# Nanobody design against a Flavobacteriales ferredoxin-type protein

The target is a 2Fe-2S ferredoxin-type domain-containing protein from Flavobacteriales.

Target sequence: MSDTKTTLTILVDEETHVIEMKPKQSVLEAALKNEIDAPYSCQGGVCSTCIARITEGKATMANNQILTDGEIAEGLILTCQAHPTTPTISIDYDDV

Starting nanobody, numbered sequentially along the chain: QVQLQESGGGLVQAGGSLRLSCAVSGSLSSFWLLGWYRQAPGKQREFVASIFKKGLTLYRDSVKGRFTISRDNAKNTVYLQMNSLKPEDTAVYYCNAVDYSSDPGKGVDHYWGQGTQVTVSS

The predicted pose of the binder on its target:
Amino acid sequence: MSDTKTTLTILVDEETHVIEMKPKQSVLEAALKNEIDAPYSCQGGVCSTCIARITEGKATMANNQILTDGEIAEGLILTCQAHPTTPTISIDYDDV
Amino acid sequence: QVQLQESGGGLVQAGGSLRLSCAVSGSLSSFWLLGWYRQAPGKQREFVASIFKKGLTLYRDSVKGRFTISRDNAKNTVYLQMNSLKPEDTAVYYCNAVDYSSDPGKGVDHYWGQGTQVTVSS
């Protein structure tokens, strides 16, 4: 199996972080493992607290009971459920 | 100390309307996220609606089109307008505010009100 990693760039609370993650991790899980102070509550795709805007790259969500297709098309993701599908991904917690 | 106080709950017949209010101590603009959750007996607390600092609003699917979250920054008050109420909306409704924690490594702080009962009868 490939040991593929994704470069994740996070803007949160006016701070930019660049970390490596594995696609099997959620964006939120990767942030928390790197001690980035990302917002969350349910971690299940059933609340809005982990919301962010994707600004580069693409991701899929394992569970989403909040966002409409239109909101996803505008770049909103639930980071607790989001898994990158591109080699780089950038997300912005402050653009909401 | 941030304090949130809900009001406006009560008993209403199905199809009716209520407006909940949440008075927040301090400035609403200092919070990244303001929202409403609810909890029915024997169930876990569930998300209802949120309004973010830049004005994005998000809703639980089952209330979309019936409920509207809003805020009045001059009055430091968050509102939930609930229309077309159903018995399934019966719950204690909680106001929630979120900001980034001042403690390094703590992420965000969640603040909760004490709740207001909404009962929808058939």

All structures and outcomes here are computed predictions, with no experimental test behind them.

## Step 1: S50A and G105Y

The pair S50A and G105Y was inferior to the starting design by the score. In CDR2, S50 had hydrogen-bonded to target S48, which alanine, lacking a hydroxyl, only grazed. In CDR3, Y105 packed against target E35 but lost the backbone hydrogen bond from G105 to target D37. Either swap could have been responsible.

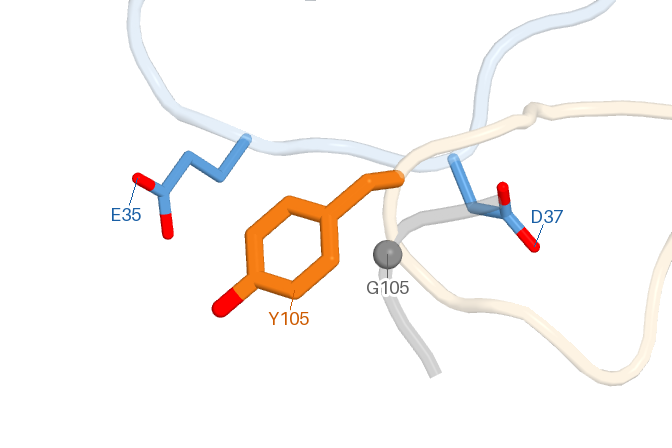
G105Y near target E35 and D37, with the old side chain gray, the new one orange and target residues blue. Throughout, dashed lines are the polar contacts of just the one model drawn; the text goes by what most predictions agree on, which may be fewer bonds.

## Step 2: W32A and G55F

Combining W32A with G55F also gave an inferior design. W32 in CDR1 had rested against target P39, T49, I51 and V96 and hydrogen-bonded to the backbone of target Y93. Alanine kept none of this, the likelier cause of the decline. In CDR2, F55 found no lasting contact where glycine had brushed target V96.

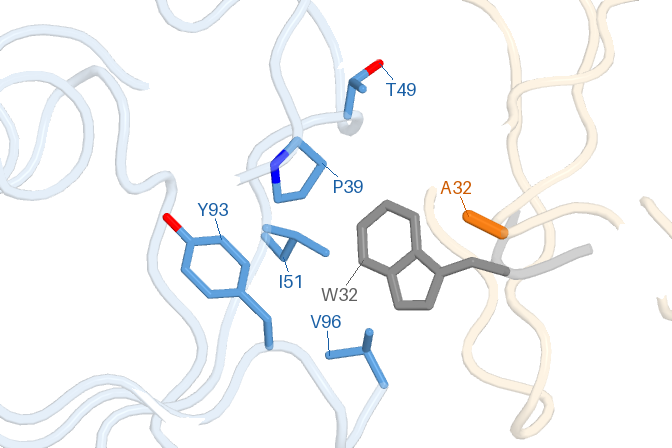
W32A with target P39, T49, I51, Y93 and V96.

## Step 3: P104N

P104N left the score essentially unchanged, and the starting design remained the running best. The CDR3 proline had only skimmed target D37, and asparagine made no stable contact. Binder G105 lost its backbone hydrogen bond to D37, suggesting that this bond was dispensable.

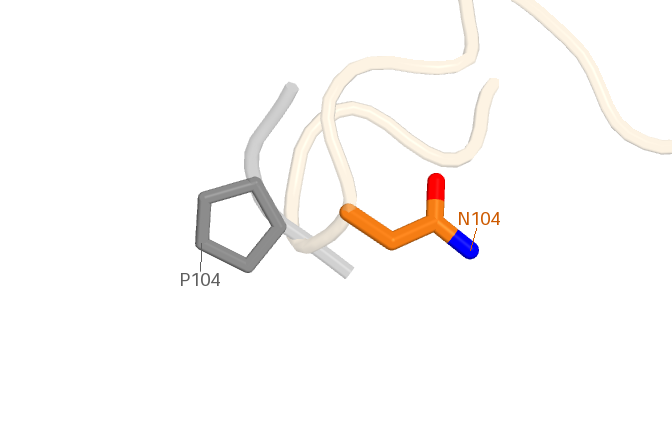
P104N, with the old binder laid onto the new pose and no target residue close enough to draw.

## Step 4: W32R

W32R was superior by the score and became the running best. Arginine kept the packing against target P39 and the hydrogen bond to the target's Y93 backbone. It gave up packing on target T49, I51 and V96 but bonded to the backbones of T49 and I51. Its guanidinium group can donate to several carbonyls at once, which probably suited this site better than an indole with one donor. The gain came even though binder L33 stopped packing on T49.

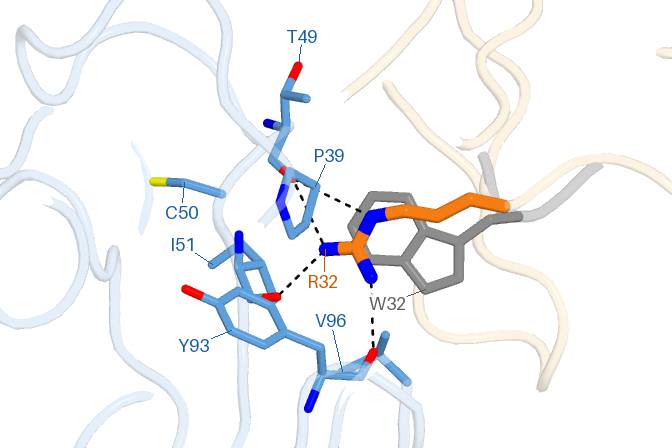
W32R with target P39, T49, C50, I51, Y93 and V96.

## Step 5: G107W

With G107W, the design was far inferior to the running best. This CDR3 glycine had lain in slight contact with target A38. Tryptophan packed against target L32, D37 and Y40, while binder G105 lost its bond to D37. That loss had been harmless in step 3, so the contacts do not explain the drop. The loop may have needed glycine's small size or backbone freedom.

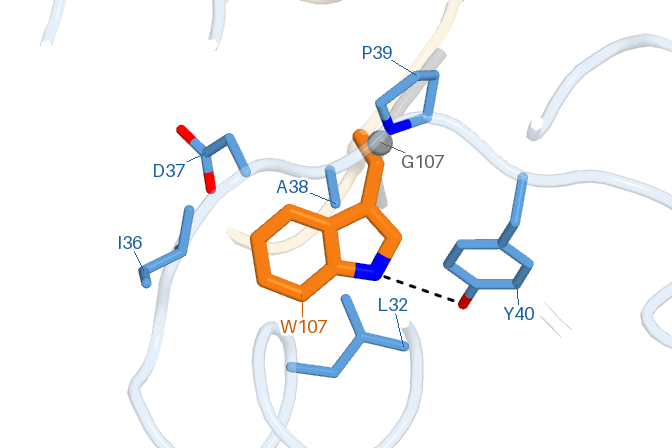
G107W with target L32, I36, D37, A38, P39 and Y40.

## Step 6: F52L and K54R

Two CDR2 swaps, F52L and K54R, proved inferior together. R54 reproduced the lysine's contacts, including a salt bridge to target D95 and a backbone-to-backbone hydrogen bond with target V96. L52 still packed on target I51 and V96 but no longer reached S48. Binder L56 also slipped off V96, and binder L58 off S48. The pattern suggests that the phenyl ring held this cluster together, although neither swap was tried alone.

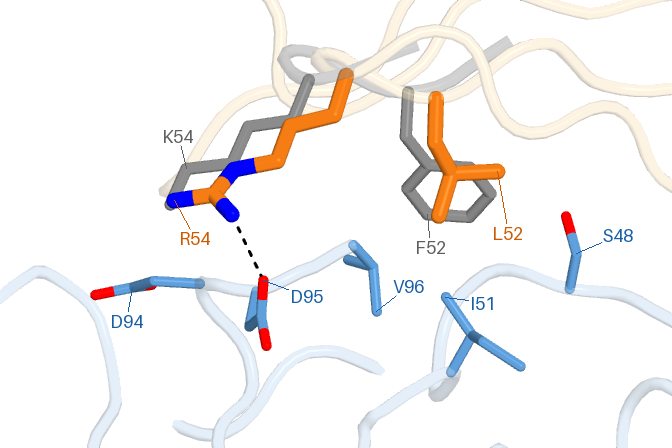
K54R and F52L with target S48, I51, D94, D95 and V96.

## Step 7: S50G and P104A

By the score, S50G with P104A was inferior. Glycine removed the hydrogen bond to target S48, while A104 brushed target D37 much as proline had. Since position 104 had tolerated asparagine, the missing serine hydroxyl was the more plausible cause, in line with step 1.

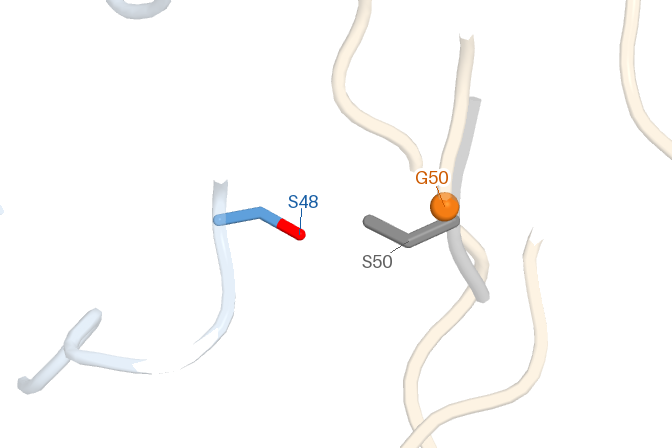
S50G beside target S48.

## Step 8: G105K and V108M

G105K and V108M, both in CDR3, made an inferior combination. K105 lost the backbone bond to target D37 and formed no lasting contact, despite its complementary charge. V108 had packed on target P39 and T49, whereas methionine kept only P39. Binder L33 regained its packing on T49, but a compact, branched side chain may have fitted position 108 better.

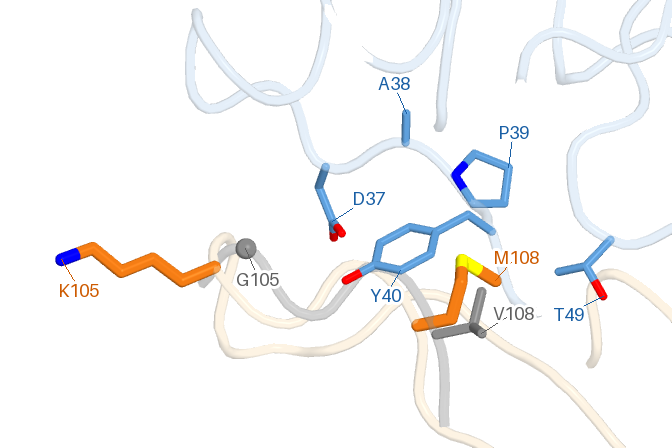
V108M and G105K with target D37, A38, P39, Y40 and T49.

## Step 9: S50Y and L56F

The CDR2 swaps S50Y and L56F were far inferior by the score. Y50 packed against target S48 instead of hydrogen-bonding to it. F56 kept target L76 but exchanged V96 for the helix residue E71. Meanwhile, binder framework residue F47 lost its packing on target C47, S48 and I66. The added bulk, perhaps mainly at position 50, seems to have pushed this patch apart.

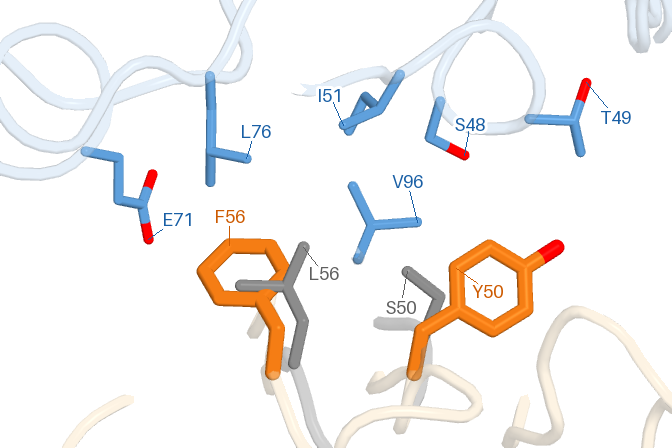
L56F and S50Y with target S48, T49, I51, E71, L76 and V96.

## Step 10: R32K and L33V

In CDR1, R32K with L33V came out inferior. Lysine preserved the charge, the packing on target P39 and the bond to the target's Y93 backbone, but lost the bonds to T49 and I51. V33 gave up a marginal contact with T49, and binder Y100 came off P39. Arginine's spread of donors probably mattered beyond its charge, though L33V may have contributed.

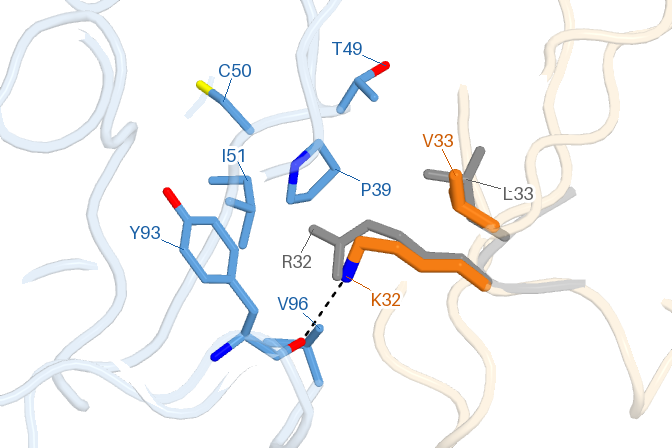
R32K and L33V with target P39, T49, C50, I51, Y93 and V96.

## Step 11: L58Y and G105M

Introducing L58Y and G105M produced a far inferior design. In CDR2, Y58 retained leucine's packing on target S48, I51, I66 and L67 and added E71. The backbone of M105 bonded to target Y40 instead of D37. Elsewhere, binder K54 stopped packing on target D95, and binder framework K64 on target T68. Tyrosine may have crowded a site that leucine already filled, but the two effects were not separated.

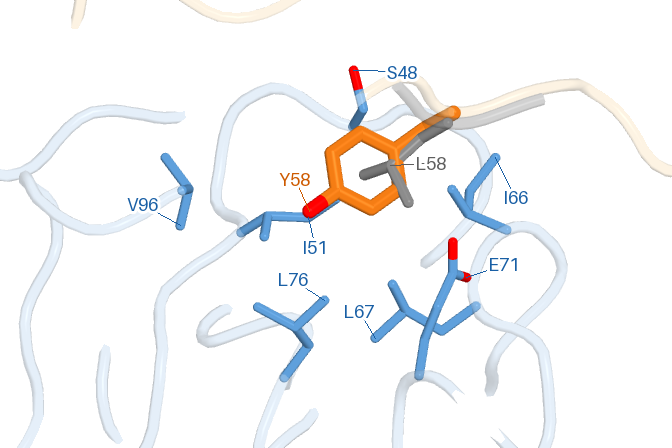
L58Y with target S48, I51, I66, L67, E71, L76 and V96.

## Step 12: L33F and V98T

L33F with V98T was superior, and both swaps entered the running best alongside R32. The larger F33 packed against target T49, which leucine had only grazed, while T98 in CDR3 lost valine's faint contact with that residue. Binder Y100 gained a hydrogen bond to the backbone of target Y93. Either new contact may have helped, and neither swap can be credited alone.

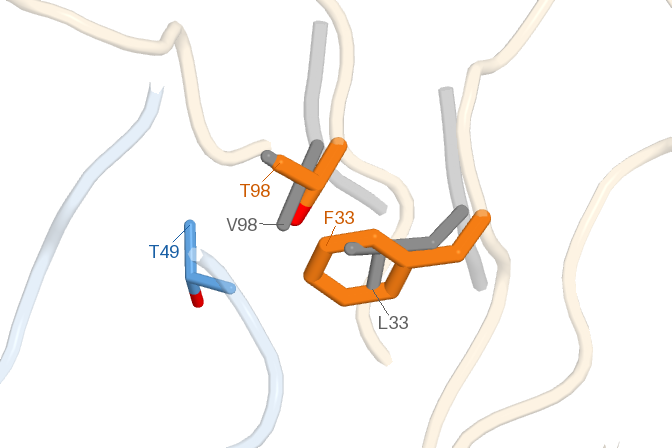
L33F and V98T around target T49.

## Step 13: K106R

K106R was about level by the score and was not carried forward. Both long, basic side chains at this CDR3 position only skirted target Y40. Binder Y100 lost its new bond to target Y93, which suggests that this bond alone did not account for the previous gain.

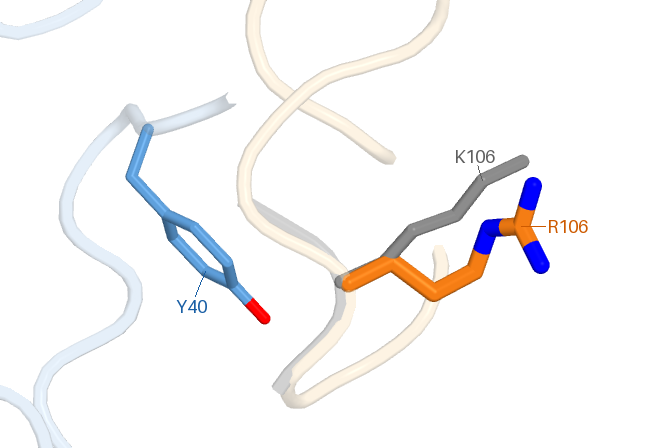
K106R beside target Y40.

## Step 14: F52H and V108T

The score placed F52H with V108T as inferior. The smaller, more polar H52 kept target V96 but lost S48 and I51, and binder K54 lost its backbone bond and packing with V96. T108 stayed on target T49 and traded P39 for a hydrogen bond to the Y40 backbone. Binder F33 shifted from T49 to target S48 and I51, and binder Y100 packed on Y93. These gains apparently did not offset the loosening of CDR2.

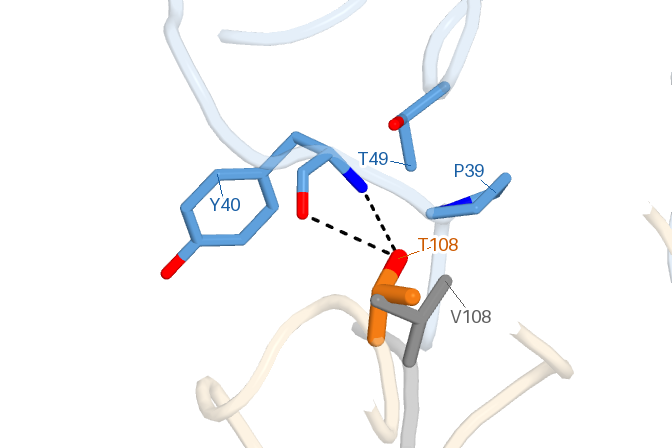
V108T with target P39, Y40 and T49.

## Step 15: T98Q and G105N

Together, T98Q and G105N were superior and formed the new running best. Where threonine had no stable contact, the longer Q98 both packed on and hydrogen-bonded to target T49, which binder F33 no longer packed against. G105 had by now made backbone bonds to target D37 and Y40, and N105 kept only the latter. Binder Y100 gained packing on target Y93. The reach of glutamine's amide is a plausible explanation, but its effect was not isolated.

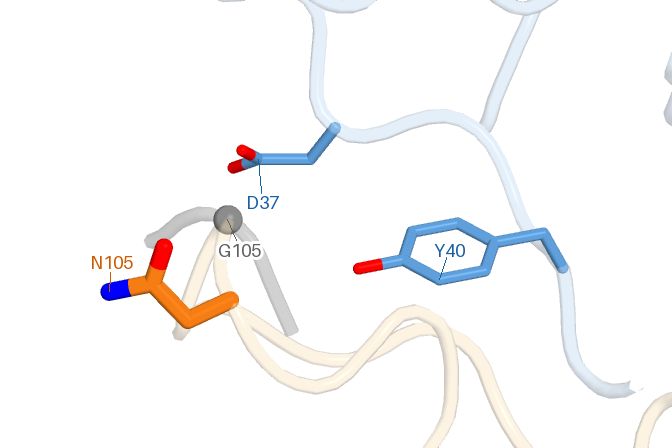
G105N with target D37 and Y40.

## Step 16: F52W and K53Y

F52W with K53Y was far inferior to the running best. W52 added target T49 to the phenylalanine's contacts. Y53 packed on target V96, which lysine had only brushed, and both it and binder K54 bonded to the backbone of target D94. However, binder R32 lost its packing on target P39 and its bonds to the T49 and I51 backbones. The enlarged CDR2 probably displaced the arginine.

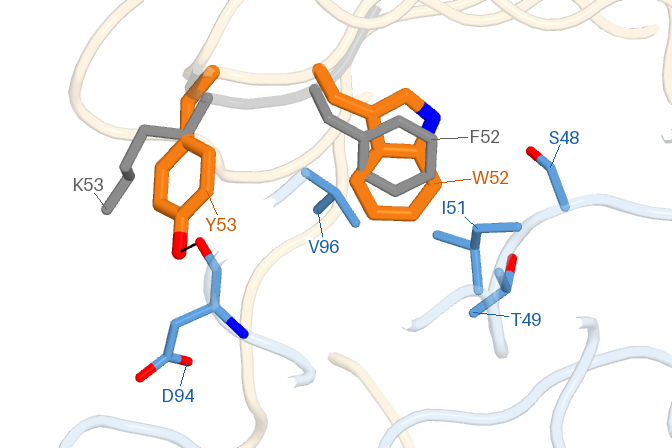
F52W and K53Y with target S48, T49, I51, D94 and V96.

## The resulting design

The best design overall came from step 15 and carried W32R, L33F, V98Q and G105N relative to the start. It was far superior to the starting nanobody by the score, and its interface was predicted with confidence.

Final sequence: QVQLQESGGGLVQAGGSLRLSCAVSGSLSSFRFLGWYRQAPGKQREFVASIFKKGLTLYRDSVKGRFTISRDNAKNTVYLQMNSLKPEDTAVYYCNAQDYSSDPNKGVDHYWGQGTQVTVSS

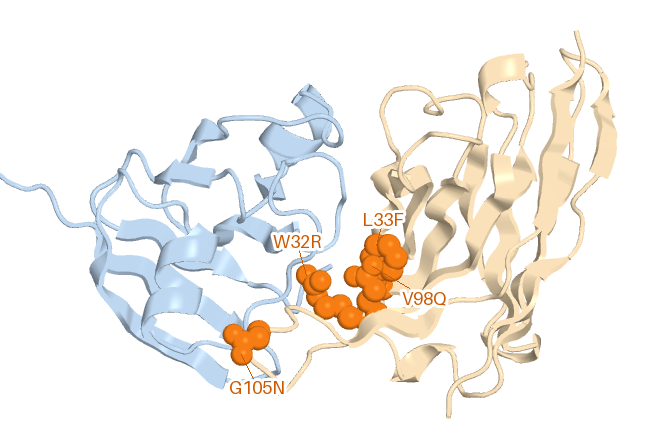
The final complex, with the target pale blue, the binder pale orange and side chains that differ from the start as orange spheres.

## What this target wants from a binder

The predictions favor arginine at binder position 32, bonding to the backbones of target T49, I51 and Y93. They also favor a small hydroxyl at 50 for target S48, surrounded by binder F47, F52, L56 and L58. These hydrophobic side chains covered target C47, S48, I51, I66, L67, L76 and V96. Designs with leucine, histidine or tryptophan at 52 were all inferior, though each carried a second swap.

At the edges, the favored design paired binder K54 with target D95 and V96, and framework D61 and K64 with target Q65, I66 and T68. In CDR3, it used an amide at 98 for target T49, a compact valine at 108 for P39 and T49, and the backbone of 105 for Y40. Binder Y100, never varied, packed on target V12, D13, P39 and Y93 and hydrogen-bonded to Y93 and D94. Positions 104 and 106 tolerated the single swaps tried.

The predictions argue against tryptophan at 107 and, less directly, against larger aromatics in CDR2 or long or bulky residues at 105. Extra packing repeatedly appeared in far inferior designs, so they favor new contacts that leave R32 and the cluster around target S48 undisturbed.